The target is a bacterial cysteine hydrolase, possibly just one domain of it.

Target sequence: MEIEKNSALLVIDIQQEDFLLKGLKVDTLYLIGGLTDVCIHYTAVDAHQHDYHLRVVTDAVAGSSEEAHRYALKAIQYLQRDALITVKDVEDE

Starting nanobody (VHH), numbered sequentially along the chain: QVQLQESGGGLVQAGGSLRLSCAASGRTSSIKVMGWFRQAPGKEREFVATVVLSFGLEVYADFVKGRFTLSRDNAKNMVYLQMNSLKPEDTAVYYCGANGRYIVTTPYENWDYWGQGTQVTVSS

Computed backbone of the complex, before any changes:
Amino acid sequence: MEIEKNSALLVIDIQQEDFLLKGLKVDTLYLIGGLTDVCIHYTAVDAHQHDYHLRVVTDAVAGSSEEAHRYALKAIQYLQRDALITVKDVEDE
Amino acid sequence: QVQLQESGGGLVQAGGSLRLSCAASGRTSSIKVMGWFRQAPGKEREFVATVVLSFGLEVYADFVKGRFTLSRDNAKNMVYLQMNSLKPEDTAVYYCGANGRYIVTTPYENWDYWGQGTQVTVSS
């Protein structure tokens, strides 16, 4: 997958604590890992409140269930319209 | 302690290809991401491509546009960069970089380990 300049890609583990977002010196965060409806969603909300551009890689995140996964992605999209991407979306530019 | 050693740089004509290699040694089990930056004269070191080792996820800068391809050999702690359709603008010292955390950043300052670099020169 391709990423933009001034970006960080974070691999989220369900057992990890939050990253310190302000120290990254980037404006865009790509999120992968899991769980979509737990750590991904929490991190996305926190990043949005700190004015980061979100990029949730929907084919590289996993939720606790299909329904919980889809609901969390929809909630993230309401925060930022352009937040949801796939690995392929950046390759086709 | 992690040591990174690049190889495979050289002189090539525009449109040509090179394959860079990076060997990791030392506490290699602590490495989570590994990849490549480059630095042209008078410019800052810029992100080129990395792989998230446990997942095999390849992450590229947008300027690569399919011209460069990562591959890896986890048993040997090796990462490769196949560079095709080379342009004079690709002339730079290419650095292997690694992180002990699951984070890929385009700013080079957040990376834990670096190799010494290998020169790539693309003539017109």

All structures and binding outcomes here are predictions from a model, not measurements.

## Trial 1

After the binder mutations L57->H, R101->Q and Y102->H, binding is predicted to be greatly reduced. In the starting design, L57 in CDR2 rests against target M1. In CDR3, R101 only grazes target F19, while Y102 packs against target V11 and forms a backbone hydrogen bond with it. The variant has no reliable pose. Histidine may be too polar for these hydrophobic contacts, and all three mutations are dropped.

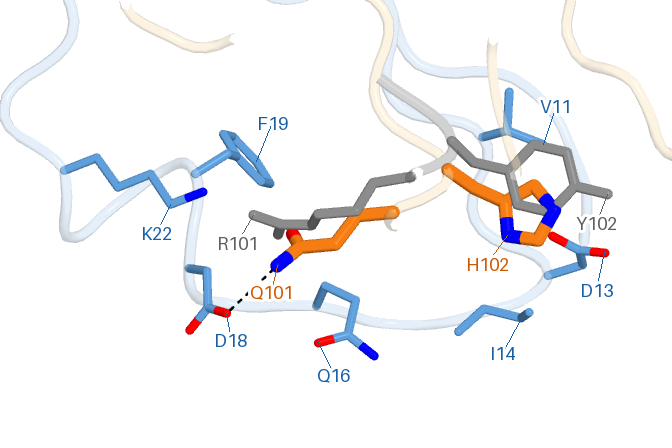
Y102->H and R101->Q near target V11, Q16 and F19, with old side chains in gray, new ones in orange and target residues in blue. The close-ups each come from a single predicted structure, whose polar contacts are dashed; the discussion ignores those that don't recur across predictions.

## Trial 2

With F55->W, L57->N and T106->H, binding is expected to fall far below that of the best design so far, still the starting one. F55 in CDR2 lies against target V11. T106 in CDR3 packs against target I3 and S7, hydrogen-bonds to the backbone of N6 and S7, and pairs its own backbone with S7. The model cannot place the variant with confidence. One plausible cause is that an imidazole ring cannot reproduce the close fit of threonine's small hydroxyl and methyl groups.

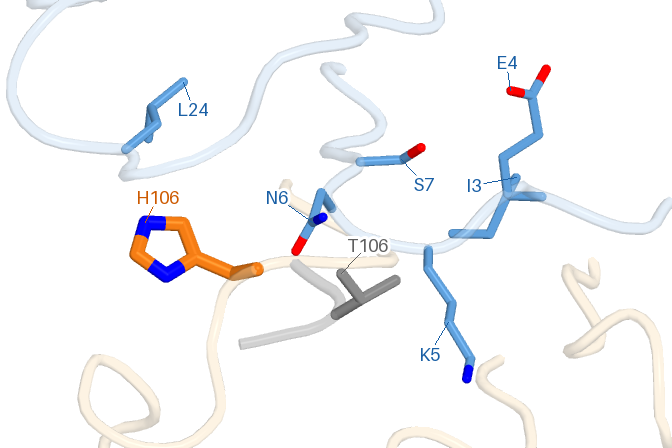
T106->H overlaid on the earlier pose, near target I3, N6 and S7.

## Trial 3

As far as predicted binding goes, Y102->R with N110->D is strongly detrimental. N110 in CDR3 hydrogen-bonds to the backbone of target L24. Aspartate lacks asparagine's amide donor, and arginine puts a charge beside hydrophobic target V11. Either could matter, but no dependable pose emerges to distinguish them.

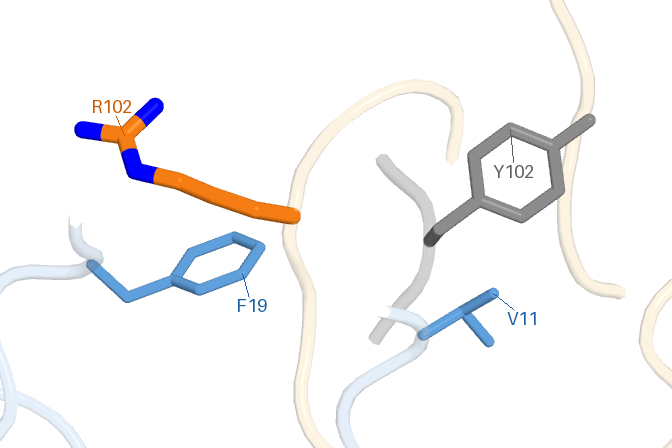
Y102->R overlaid on the earlier pose, near target V11 and F19.

## Trial 4

After I103->Y, V104->I and N110->Y, the predicted affinity is much lower. The CDR3 residues I103 and V104 run along a target strand: I103 touches L10 as well as the loop residue L24, and V104 packs against L9 and pairs with its backbone. All three replacements add bulk, and a ring takes the place of the amide at 110. The variant's placement is too uncertain to show which change is responsible.

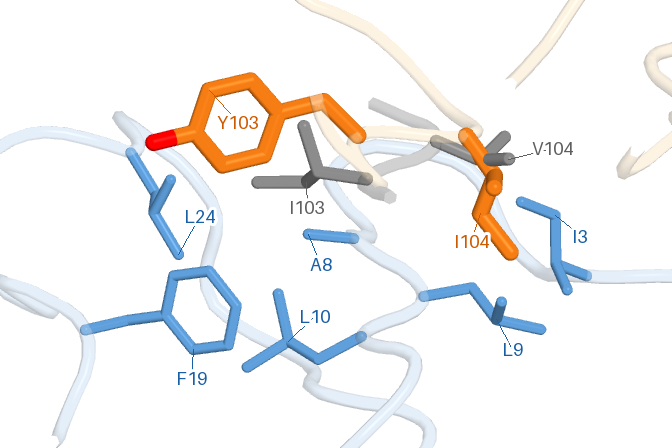
V104->I and I103->Y overlaid on the earlier pose, near target L9, L10 and L24.

## Trial 5

For the binder carrying L57->G, E58->I and T106->S, the modelled association is strongly disfavored relative to the best design so far. E58 in CDR2 binds target M1 through backbone atoms, which isoleucine could also supply. Glycine, however, removes the side chain that covers M1, and serine keeps the hydroxyl at 106 but loses the methyl. Lost packing is a reasonable guess, though there is no trustworthy pose to confirm it.

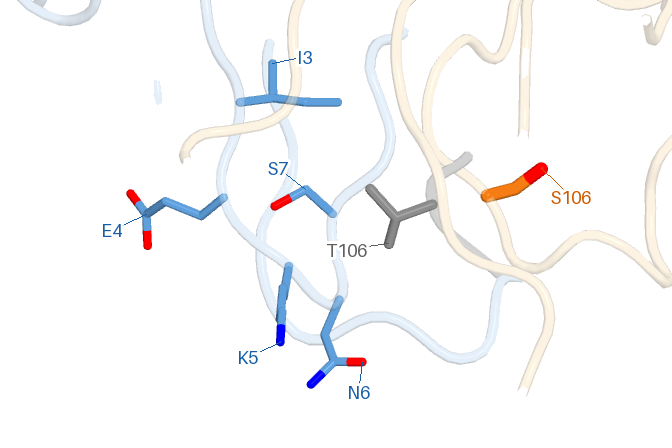
T106->S overlaid on the earlier pose, near target I3, N6 and S7.

## Trial 6

Predicted binding after E58->W, V59->R and Y102->V is sharply reduced. V59 in CDR2 sits against target I3, a nonpolar partner that probably suits valine better than a long, charged arginine. Valine at 102 also offers target V11 less surface than tyrosine does. The model finds no convincing arrangement, and the starting design remains the best design so far.

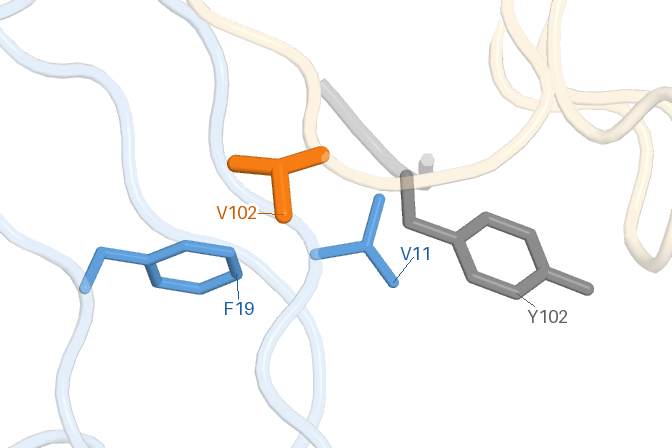
Y102->V overlaid on the earlier pose, near target V11 and F19.

## Trial 7

Once F55->Y and V104->I are introduced, binding is expected to increase. Y55 lies against target V11 as phenylalanine did, and I104 keeps both the packing and the backbone hydrogen bond with target L9. Each mutation is conservative, adding a hydroxyl to a ring or one carbon to a β-branched residue suited to strands. A closer fit is possible, but these unchanged contacts do not explain the gain. V104->I also appeared in trial 4, so that loss probably owed more to the accompanying mutations. Both mutations are carried forward in the new best design so far.

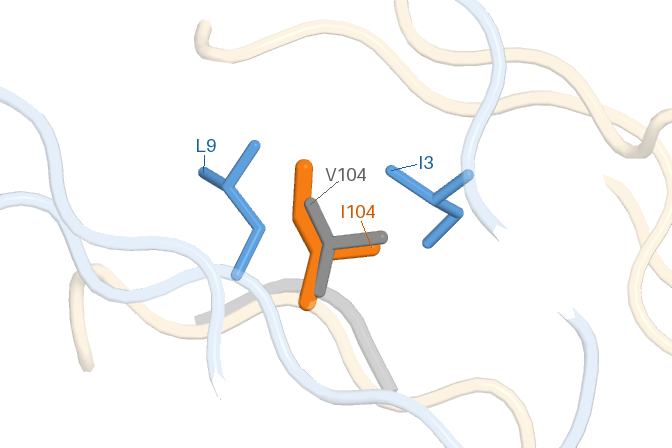
V104->I near target I3 and L9.

## Trial 8

For binding the target, the combination of M34->I, G100->L and I103->M is predicted to be detrimental. Positions 34 in CDR1 and 100 in CDR3 have no lasting target contact before or after, and M103 touches target L10 and L24 just as isoleucine did. Elsewhere, binder N110 loses its hydrogen bond to the target backbone, which in the best design so far goes to G23. This suggests an indirect effect on the shape of CDR3. The set is not kept.

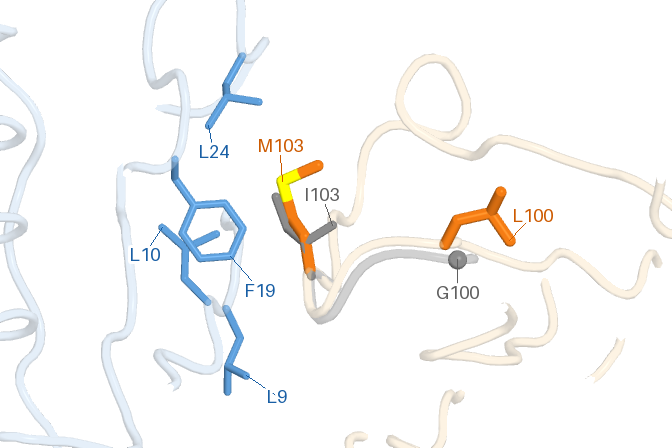
I103->M and G100->L near target L10, F19 and L24.

## Trial 9

After L57->F, I104->V and T106->H, the computed affinity is far lower. In the best design so far, L57 packs against target L9, as does I104. Valine at 104 supported a pose in the starting design, so the absence of a credible one here points more toward the rings at 57 and 106. Histidine at 106 again replaces the threonine that hydrogen-bonds to target N6 and S7.

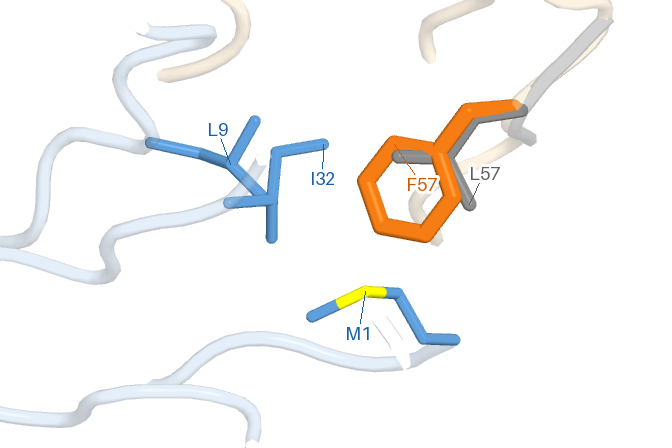
L57->F overlaid on the earlier pose, near target M1, L9 and I32.

## Trial 10

With Y102->S and I103->Y, association is predicted to be less favorable than for the best design so far. S102 retains the backbone bond to target V11 but no longer packs against it. Y103 keeps target L10 and L24 and also reaches F19, while binder N110 loses its bond to target G23. A tyrosine can therefore fit at 103, but its extra contact apparently does not offset the losses. Neither mutation is kept.

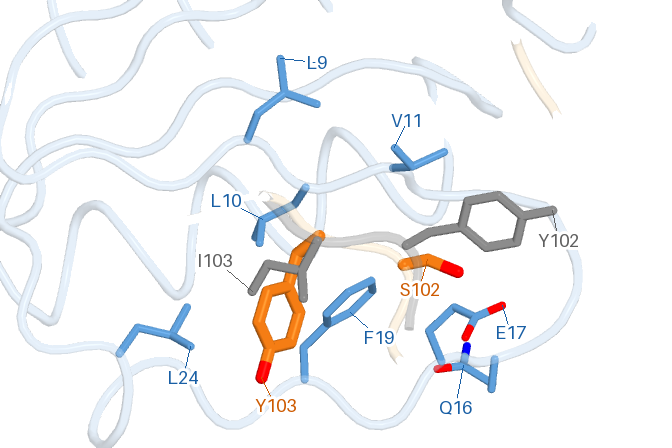
I103->Y and Y102->S near target L10, V11, F19 and L24.

## Trial 11

Binding after Y102->F, T106->W and N110->F is predicted to be much weaker, and the model gives no reliable pose. Phenylalanine preserves the ring that meets target V11 at position 102, so the other two mutations are likelier causes. They put large aromatics in place of small polar side chains that hydrogen-bond to the target backbone, T106 at N6 and S7, and N110 at G23.

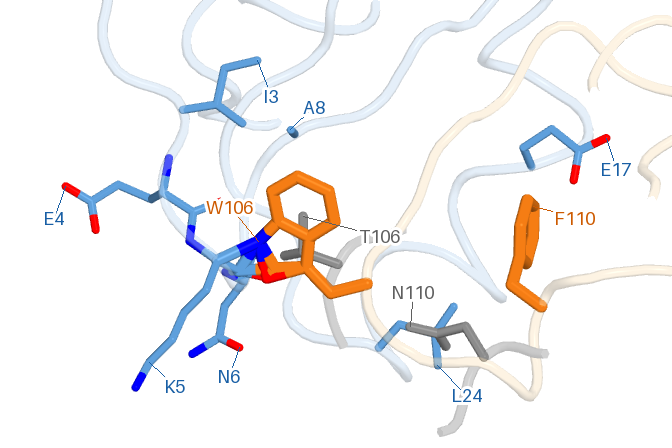
T106->W and N110->F near target I3, N6 and L24.

## Trial 12

Once G100->L, I103->M and W111->Y are made, binding is expected to rise above that of the best design so far. M103 keeps target L10 and L24 and adds A8, a reach that suits a flexible hydrophobic side chain. Neither 100 nor 111 in CDR3 has a stable target contact, before or after.

The surrounding interface adjusts. Binder V59 gains target M1, P107 gains target N6, and N110 hydrogen-bonds to the backbone of target L24. Binder F47 loses its packing against target I3, Y60 loses its backbone bond to I3, and I104 stops packing against target L9.

Trial 8 shared G100->L and I103->M, so the opposite outcomes come from adding W111->Y, leaving out M34->I, or both. All three mutations join Y55 and I104 in the new best design so far.

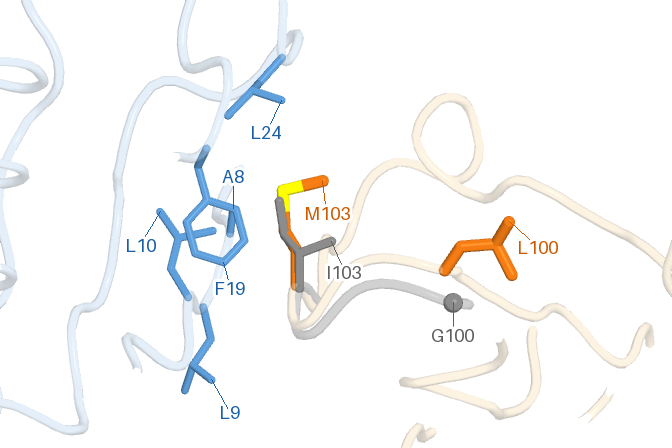
I103->M and G100->L near target A8, L10 and L24.

## Trial 13

As far as predicted binding goes, I31->T with M34->I is detrimental. Neither CDR1 position holds a persistent target contact in either form, yet binder P107 loses its packing against target N6. M34->I has now appeared in two designs with weaker predicted binding, hinting that methionine helps support the binding loops, although it is never changed alone. Both mutations are dropped.

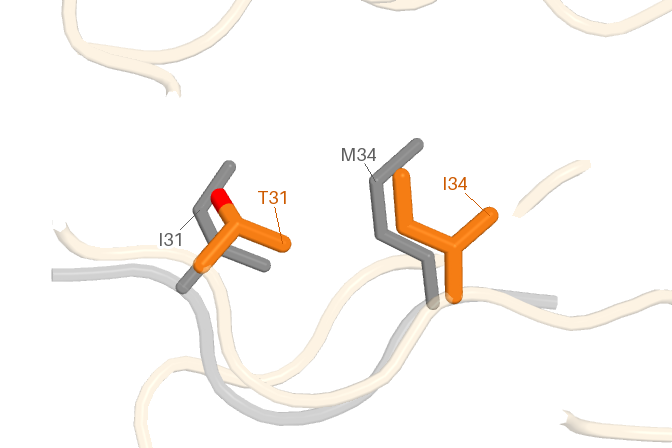
I31->T and M34->I, with no target residue close enough to be drawn.

## Trial 14

After P107->N, E109->W and N110->W, the modelled affinity is much lower. In CDR3, P107 rests against target N6 and V26, E109 just brushes target K25, and N110 both packs against target L24 and bonds to its backbone. The variant cannot be placed reliably. Removing proline may loosen the loop, and two tryptophans may crowd the target loop around L24.

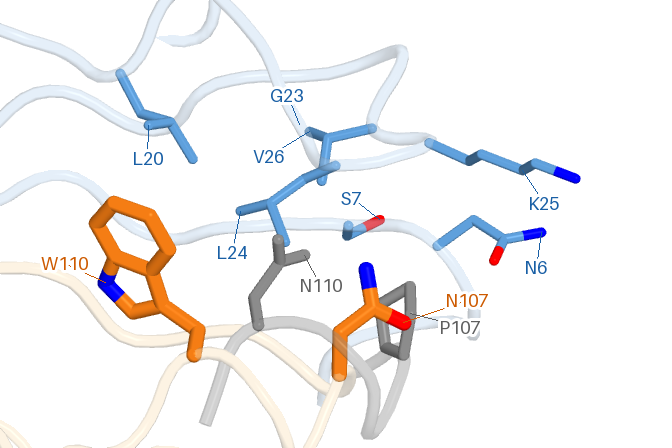
N110->W and P107->N near target N6, L24, K25 and V26.

## Trial 15

For the binder carrying L57->W and I104->F, predicted association is heavily disfavored. L57 now touches target M1 and L9, while I104 pairs with the backbone of L9. Two large rings near the same target leucine could push the paired strands apart, though this is conjecture without a dependable pose.

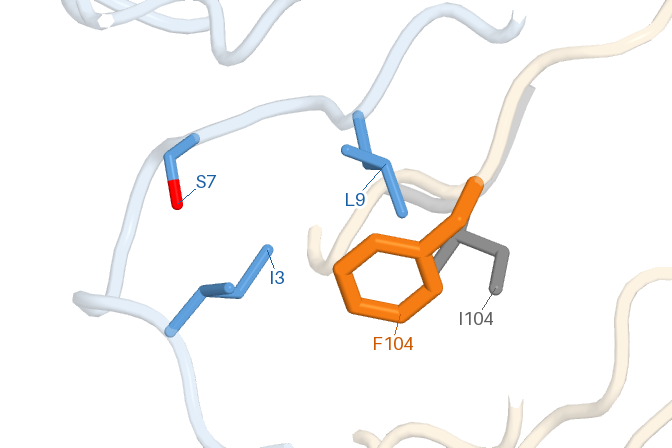
I104->F near target I3, S7 and L9.

## Trial 16

Binding after I104->Y and P107->T is predicted to be severely reduced, with no convincing pose. An aromatic again replaces the isoleucine opposite target L9, and proline is again removed from beside target N6 and V26. The result fits a need for compact shapes at these positions, without separating the two.

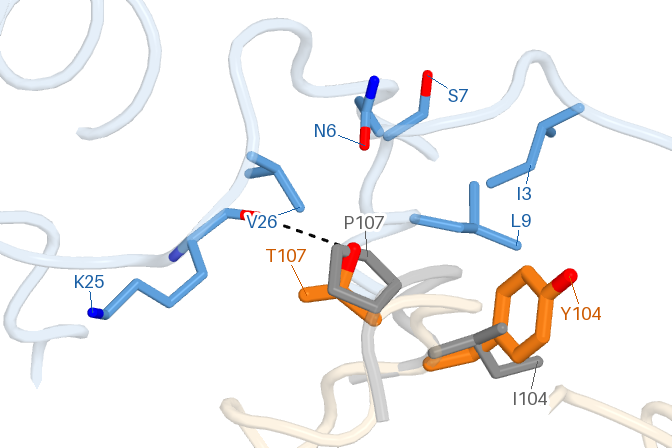
I104->Y and P107->T near target N6, L9 and V26.

## Trial 17

With Y102->K and E109->K, binding is expected to drop far below that of the best design so far. Y102 packs against target Q16 in that design; K102 packs against V11 instead and keeps the backbone bond to it. K109 grazes target L24, where glutamate grazed K25.

The pose shifts. Binder Y55, L57 and P107 gain target I32, V87 and L24 respectively, while binder L57 loses L9, V59 loses M1 and M103 loses L24. Losing the ring at 102, or placing a positive charge near target K25, may drive the shift. The new contacts evidently do not compensate, and neither mutation is kept.

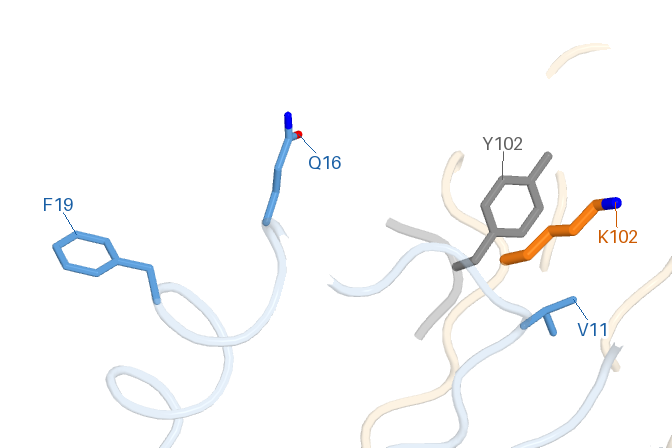
Y102->K near target V11, Q16 and F19.

## Final design

The best design overall comes from trial 12 and carries F55->Y, G100->L, I103->M, V104->I and W111->Y. It is predicted to bind far better than the starting design, with moderate confidence in the modelled interface.

Final sequence: QVQLQESGGGLVQAGGSLRLSCAASGRTSSIKVMGWFRQAPGKEREFVATVVLSYGLEVYADFVKGRFTLSRDNAKNMVYLQMNSLKPEDTAVYYCGANLRYMITTPYENYDYWGQGTQVTVSS

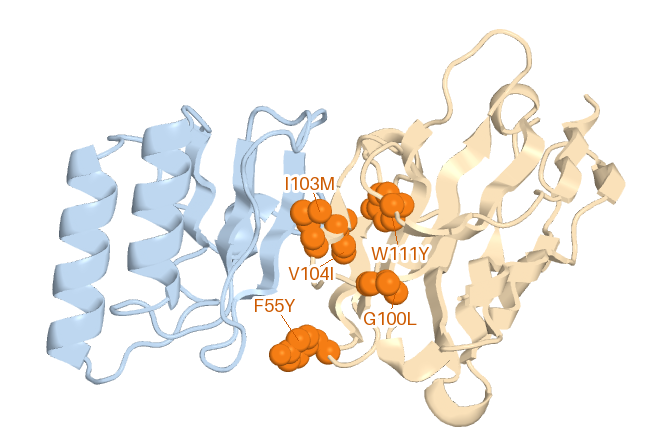
The final complex, with the target in pale blue, the binder in pale orange and side chains that differ from the start as orange spheres.

## What this target wants

The predictions favor a binder that pairs backbone to backbone with the target's first strand: binder 102, 104 and 106 meet target V11, L9 and S7. Along this stretch they favor tyrosine at 102, a flexible hydrophobe such as methionine at 103 against target A8, L10 and L24, and a compact branched residue such as isoleucine at 104. T105 covers target A8. T106 and N110 supply small polar groups for the target backbone at N6, S7 and L24, and P107 rests against target N6 and V26.

A second patch holds the target's N-terminus. Binder E58 and Y60 bond to the backbone of M1, aliphatic L57 and V59 cover M1, I3 and L9, and aromatic Y55 covers V11. Binder D62 lies near the like-charged target E2, a possible repulsion that remains untested.

The predictions disfavor charge at 102, aromatics at 104, and every tested replacement of L57, T106, P107 and N110. They also lean toward keeping M34. Since mutations always come in groups, these preferences are inferred from combinations. Overall, the favored designs preserve the backbone pairing and small polar anchors, with modest changes to the hydrophobic side chains around them.